Optimizing an antibody against a DUF1659 domain-containing protein from Evansella

This site asks an antibody to satisfy several kinds of chemistry in a small area. The target, a DUF1659 domain-containing protein from Evansella, presents strands whose backbone can pair with a binder, a patch of threonines, a few hydrophobic side chains, and charges of both signs close together. A good binder has to match acid with base and still fill the greasy spots. All the structures and binding outcomes below were computed, not measured, and whether any of these designs really binds is unknown.

Target sequence: MGDLTSTRLSVVYIADYTTDGDPVFKVRQFRNILPQASNENLFNAAVAISSLQQHELHRVERNNSYELAE

Starting antibody, heavy and light variable domains: VH: QVQLQQSGPGLVKPSQTLSLTCTVAGGSISSKYTNWSWIRQPAGKGLEWIGRISKNGITNYNPSLKSRVTISVDTSKNQFSLRLSSVTAEDTAVYYCARAYIIDSTGSYYMDVWGKGTTVTVSS VL: AIRMTQSPSSLSASVGDRVTITCQASQDVWKDLNWYQQKPGKAPKLLIYVADKLQTGVPSRFSGSGFGTDFTFTISSLQPEDIATYYCQQSDGWPWTFGQGTKLEIK

Predicted complex (target, then binder):
Amino acid sequence: MGDLTSTRLSVVYIADYTTDGDPVFKVRQFRNILPQASNENLFNAAVAISSLQQHELHRVERNNSYELAE
Amino acid sequence: QVQLQQSGPGLVKPSQTLSLTCTVAGGSISSKYTNWSWIRQPAGKGLEWIGRISKNGITNYNPSLKSRVTISVDTSKNQFSLRLSSVTAEDTAVYYCARAYIIDSTGSYYMDVWGKGTTVTVSS
Amino acid sequence: AIRMTQSPSSLSASVGDRVTITCQASQDVWKDLNWYQQKPGKAPKLLIYVADKLQTGVPSRFSGSGFGTDFTFTISSLQPEDIATYYCQQSDGWPWTFGQGTKLEIK
């Protein structure tokens, strides 16, 4: 992997269900995440963020982007 | 093309239960990405969302009305209904039913089809 | 409940004017903000959904923008048939709430 250039945190909520019972997802992305933040700390932050709203927390995702270096 | 047809009495006495029905024409109340809402508007005033119901009976009600509101669905008649108990003059308003659509890719709602409204007066 | 505050509460403008109405949410609603037009004696009509998407059949002079708490509705060139009250509405959280409305009149 090259140099880590950015980290994003995605908090995935269940917004509702279809009439067939399938979930409909709502994603909230947070940019400017410190690259050294641990997965544990990001998950705890996501749980805290989710407590400020009414939709069920479904999944927490971390996405790292790397620039390939010479 | 979906249309919403409202029915119910326009005059209700204080302390009685207001009961309104909305019939879905040109489509199914069981459509995959939809749910069904009631909204009211006192004369000369703004819109107040009352609540919603899914085909499966899942409801959310405005907390300001929650103890007095029941919304129900009858899929065999393609209808959903509003009951508002213990009415007072403050419940005098135009009542609308509406279809809410949820976008699969974003989880965003909007109300794209509205009934024409039923004027309800609460009076002795 | 998420409070929605519209500005102005009323305005008068001339045909051809650019009209701007704002809506502020008391908390972040992402893009879950819709705009409705209501003419006297009629039901509301959806114009803009998801902050900036134009409903089918709505003239292109209507537009919306915003994200989070601050939203704008614009009529690029006011027409006589645009006399109405305009409402924003958030659908991010229960209960869904409307702004108090903006009454638009022609001078």

Residues are numbered sequentially along each chain as shown, not by an antibody numbering scheme. In the starting model, heavy-chain R52 and K32 formed salt bridges with target D16 and D20, and heavy-chain Y109 hydrogen-bonded to D16. Heavy-chain Y33 lay against target T18, and heavy-chain I102 against V24. On the other side, light-chain D32 and D92 both paired with target K26, while light-chain W30 covered R28. This antibody was the first reference.

The first variant combined heavy-chain S30R in CDR-H1 with heavy-chain I102L in CDR-H3. Its predicted binding was about level with the reference, which stayed in place. The backbone of residue 30 kept its hydrogen bond to target T19, and L102 still covered V24 while also touching D16. The salt bridge from heavy-chain K32 to D20 was lost. Leucine and isoleucine are similar in size and greasiness, which may be why so little changed.

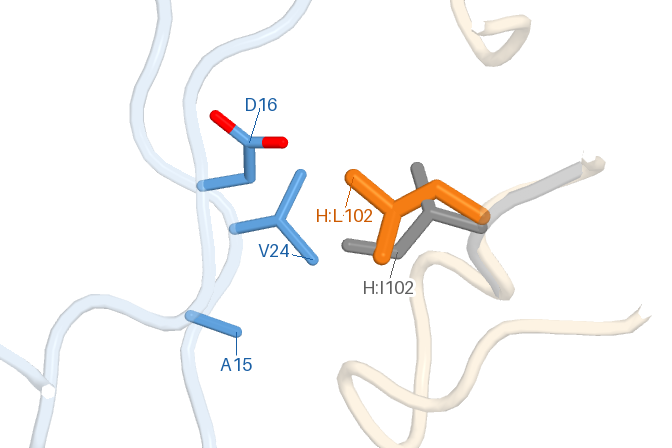
Close-up of heavy-chain I102L, with the old side chain in gray, the new one in orange and target residues A15, D16 and V24 in blue. Throughout, dashed lines are the polar contacts of just the one model drawn; a bond that most other predictions lack is treated as absent in the text.

The next variant paired heavy-chain S54I in CDR-H2 with light-chain D32E in CDR-L1. It was predicted to bind better, and both swaps were carried forward. S54 had made no steady contact, whereas I54 rested on target T19, and neighboring heavy-chain I58 reached Y17. Light-chain E32 exchanged the salt bridge to K26 for one to R28. The added hydrophobic surface at position 54 probably helped, but the two swaps were not separated.

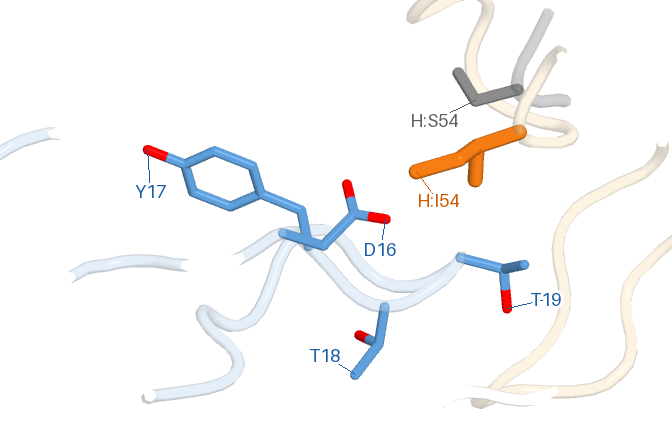
Close-up of heavy-chain S54I with target residues D16, Y17, T18 and T19.

Two CDR-H2 swaps followed together, heavy-chain R52N and N56L. Computed binding went down by a large margin, so the reference was kept. R52 had held a salt bridge with target D16, and N56 had only grazed T18, T19 and G21. The model found no reliable placement for the variant, so its contacts cannot be compared. Asparagine carries no charge to offer D16, which is one likely factor.

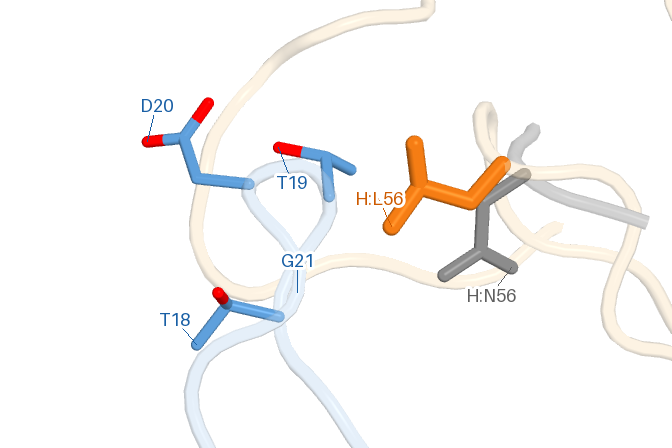
Close-up of heavy-chain N56L with target residues T18, T19, D20 and G21.

In CDR-H3, heavy-chain I103Y was tried with heavy-chain G107R. This variant was predicted to bind far worse and was dropped. I103 had made only marginal contact with target V24, but G107 had paired backbone to backbone with F25. Again the variant had no dependable predicted placement. Arginine puts a long, charged side chain where glycine has none, and that may have disturbed the pairing.

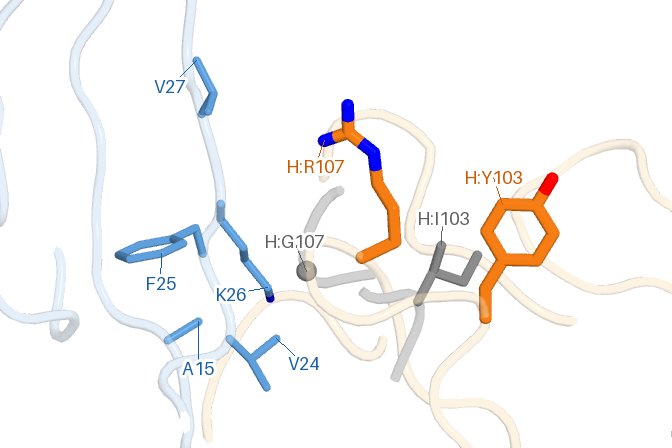
Close-up of heavy-chain I103Y and G107R with target residues A15, V24, F25, K26 and V27.

Heavy-chain S31E and Y33I, both in CDR-H1, made up the next variant. Predicted binding fell sharply, and neither swap was kept. S31 had sat at the edge of target T19, while Y33 had lain against T18 and V24. No trustworthy arrangement came out of the model. Isoleucine is greasy but lacks an aromatic ring, a plausible reason for the drop, although this variant alone could not say which swap was responsible.

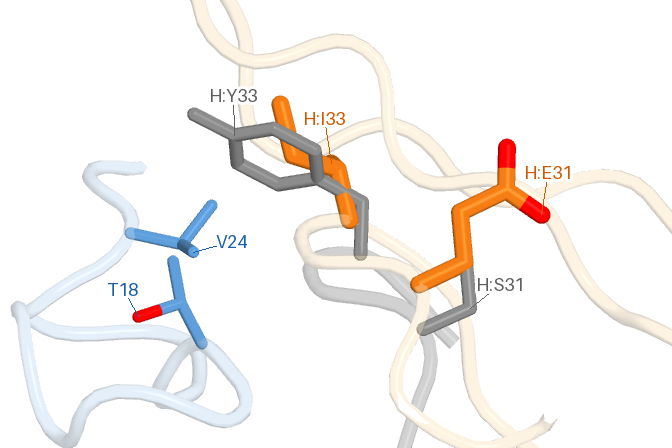
Close-up of heavy-chain S31E and Y33I with target residues T18 and V24.

Heavy-chain S31E then came back, this time with light-chain G93T in CDR-L3. The pair was predicted to bind better and became part of the reference. E31 touched target T19 as lightly as serine had. The visible change was at light-chain 93, where threonine settled against Q54 that glycine had only brushed. Threonine has a side chain to offer and glycine does not, so this contact may have contributed.

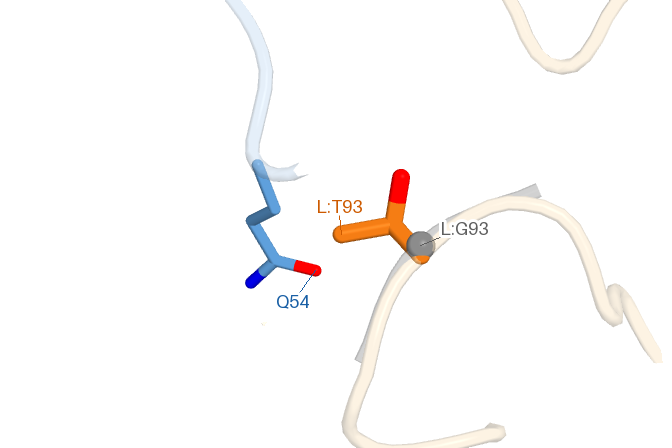
Close-up of light-chain G93T with target residue Q54.

Heavy-chain Y33H was combined with light-chain E32G. Computed binding went down, and the reference stood. H33 still met target T18 but no longer V24, and G32 could not form the salt bridge E32 had made with R28. Light-chain W30 also lost F30, and the backbone pairing with F25 moved from heavy-chain G107 to S105. Losing a charged partner for R28 probably hurt, but the share of each swap is unknown.

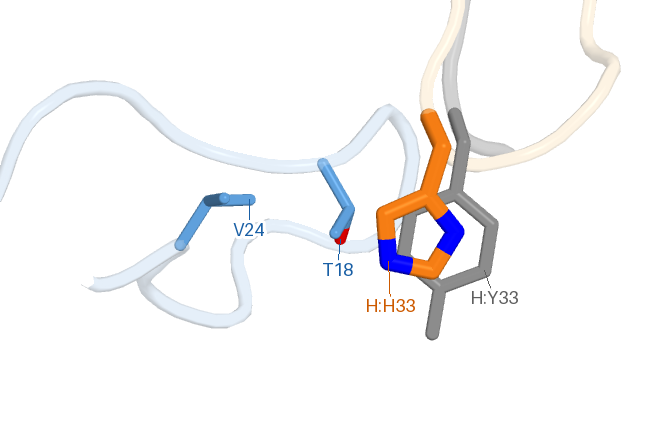
Close-up of heavy-chain Y33H with target residues T18 and V24.

Heavy-chain S30A was tested alone. Predicted binding hardly moved, and S30 stayed. The hydrogen bond to target T19 came from the backbone of residue 30, and it was still there with alanine. A contact that does not use the side chain would be expected to tolerate a small change of side chain.

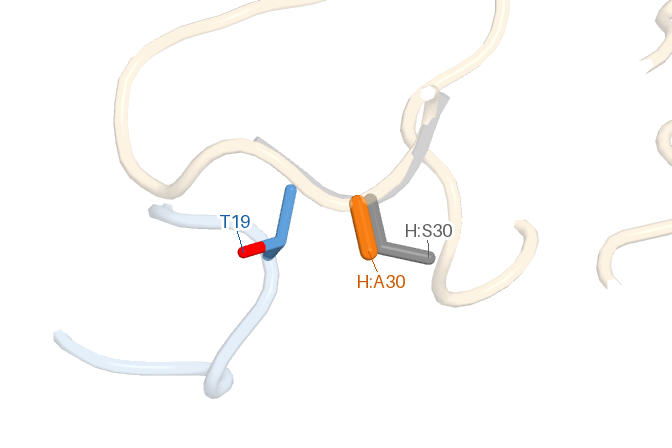
Close-up of heavy-chain S30A with target residue T19.

Heavy-chain R52K, another single swap, kept the positive charge in CDR-H2. Even so, the variant was predicted to bind far worse, and arginine was retained. K52 still formed a salt bridge with target D16, heavy-chain K32 gained one with D22, and I54 reached Y17. The listed contacts therefore do not explain the loss.

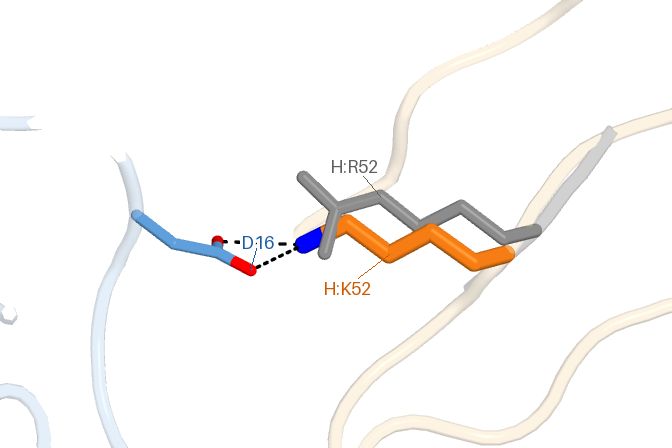
Close-up of heavy-chain R52K with target residue D16.

Heavy-chain T106L, in CDR-H3, left computed binding about where it was, and the reference did not change. Threonine had made only light contact with target F25 and K26, and leucine did the same. The backbone hydrogen bond from light-chain D92 to K26 disappeared. A side chain that contributes little contact probably has little influence here.

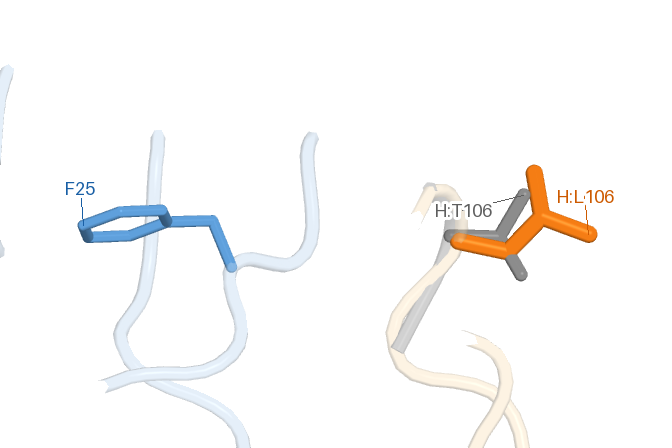
Close-up of heavy-chain T106L with target residue F25.

Heavy-chain E31R and I54S were then swapped in together. The variant was predicted to bind worse and was not adopted. R31 still only skimmed target T19, but S54 made no steady contact where I54 had covered T19. Heavy-chain I58 let go of Y17, heavy-chain K32 lost its backbone pairing with T19, and light-chain E32 lost R28. Serine's small polar side chain gives up hydrophobic cover, a likely part of the loss, though E31R changed too.

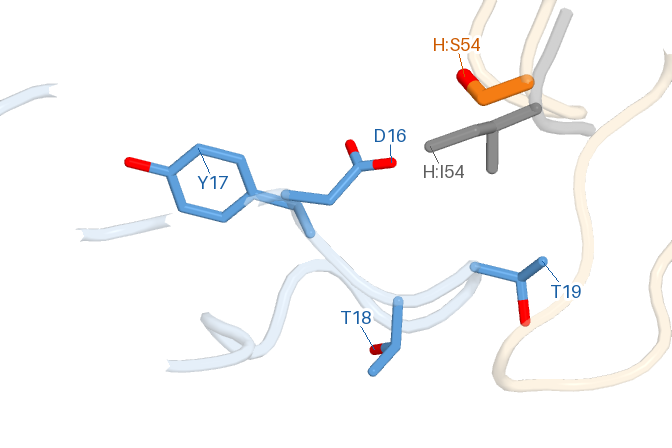
Close-up of heavy-chain I54S with target residues D16, Y17, T18 and T19.

Heavy-chain Y33N was a single swap. Predicted binding dropped by a large margin, and tyrosine stayed. Y33 had lain against target T18 and V24, and with asparagine the model gave no placement worth reading. Asparagine is smaller, polar and not aromatic, so it probably could not cover the same surface.

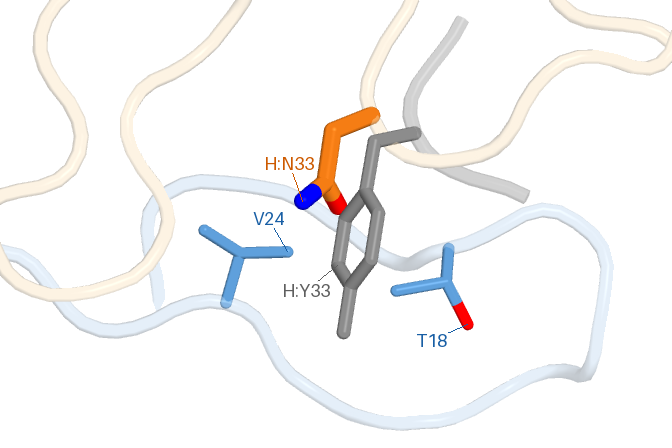
Close-up of heavy-chain Y33N with target residues T18 and V24.

Heavy-chain S30Y and I54F brought two aromatic rings to the heavy-chain side of the site. Computed binding went down steeply, and both were discarded. Before the change, the backbone of S30 had bonded to target T19 and I54 had covered the same residue. The variant's placement was too uncertain to compare. The added bulk may have crowded the area around T19, but the swaps were not tested apart.

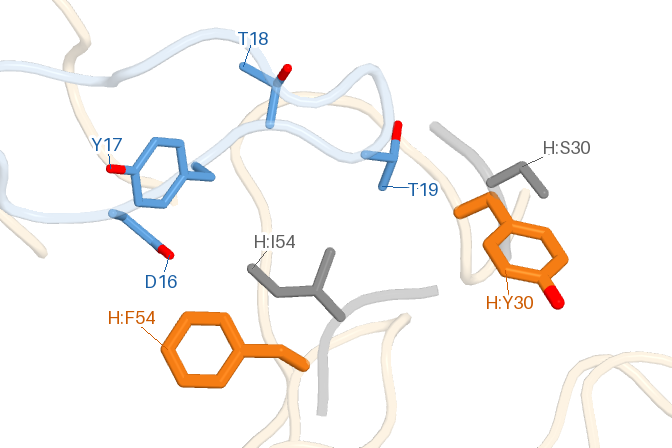
Close-up of heavy-chain S30Y and I54F with target residues D16, Y17, T18 and T19.

Heavy-chain I54R was tried by itself. It was predicted to bind about as well as the reference, so isoleucine remained. R54 left target T19, lay along D16 and Y17, and formed a salt bridge with D16, while heavy-chain I58 lost Y17. The new charge pairing may have made up for the lost hydrophobic contact.

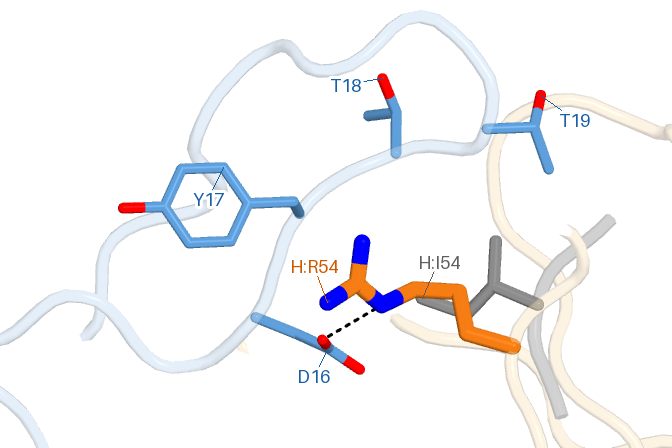
Close-up of heavy-chain I54R with target residues D16, Y17, T18 and T19.

Heavy-chain Y33F was combined with heavy-chain G107P. Predicted binding was far worse, and the reference was kept. F33 held target T18 but lost V24, and heavy-chain I102 lost V24 as well. P107 lay against V24, F25 and K26, but the backbone pairing with F25 was gone. Proline has no backbone N–H to give, which is a likely reason for that, though Y33F may also have contributed.

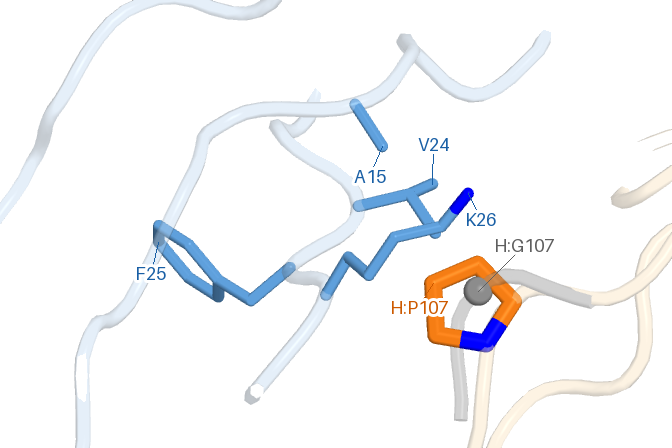
Close-up of heavy-chain G107P with target residues A15, V24, F25 and K26.

Heavy-chain Y109H, in CDR-H3, was made alone. It was predicted to bind better and joined the reference. H109 kept both the hydrogen bond and the close contact with target D16. Elsewhere, I54 reached Y17, the N56 side chain hydrogen-bonded to the backbone of T18, and the light-chain D92 backbone bonded to H55. Histidine is smaller than tyrosine and can carry a positive charge, which may suit an acidic neighbor.

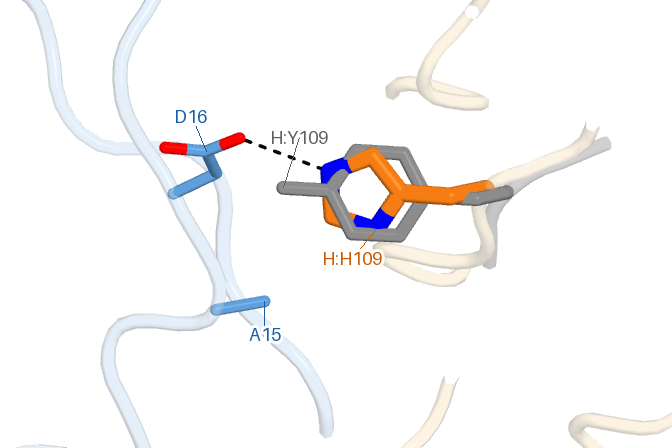
Close-up of heavy-chain Y109H with target residues A15 and D16.

Heavy-chain I102L returned, now with light-chain K31W in CDR-L1. The variant was predicted to bind better, and both swaps were carried forward. L102 met target D16 and V24 just as isoleucine had, while W31 made light contact with V27 and R28 where lysine had made none. The contacts explain little of the gain. Tryptophan's aromatic surface near R28 may have helped, but the swaps were not separated.

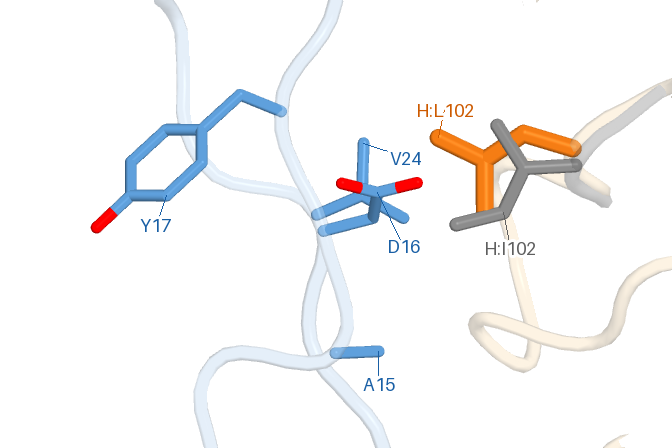
Close-up of heavy-chain I102L with target residues A15, D16, Y17 and V24.

That last reference was the best design overall, predicted to bind far better than the starting antibody. It carries heavy-chain S31E, S54I, I102L and Y109H with light-chain K31W, D32E and G93T.

Best design, heavy and light variable domains: VH: QVQLQQSGPGLVKPSQTLSLTCTVAGGSISEKYTNWSWIRQPAGKGLEWIGRIIKNGITNYNPSLKSRVTISVDTSKNQFSLRLSSVTAEDTAVYYCARAYLIDSTGSHYMDVWGKGTTVTVSS VL: AIRMTQSPSSLSASVGDRVTITCQASQDVWWELNWYQQKPGKAPKLLIYVADKLQTGVPSRFSGSGFGTDFTFTISSLQPEDIATYYCQQSDTWPWTFGQGTKLEIK

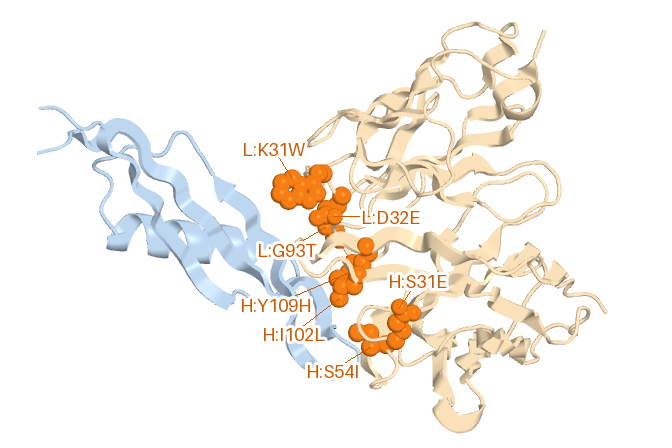
The whole final complex, with the target in pale blue, the antibody in pale orange and the side chains that differ from the start as orange spheres.

Taken together, the predictions favor a binder that answers target D16 from two heavy-chain positions. Position 52 should stay arginine, since even lysine was predicted to be far worse, and position 109 does well with histidine. Heavy-chain Y33 should also stay: asparagine alone was costly, and isoleucine, histidine and phenylalanine all appeared in weaker variants, though never alone. Position 54 seems to want a medium-sized hydrophobic side chain. Arginine was tolerated there, while serine and phenylalanine came with losses in combined variants. Position 102 accepts leucine or isoleucine against V24. Glycine looks safest at heavy-chain 107, where its backbone pairs with F25, although arginine and proline were each tested alongside another swap. On the light chain, the predictions favor an acid at position 32 to meet the basic R28, W30 over R28 and F30, D92 beside K26, and threonine at 93 against Q54. Heavy-chain 30 and 106 have more freedom, though tyrosine at 30 is a risk. What to avoid is losing the charge partners of D16 and R28, or the aromatic ring over T18 and V24.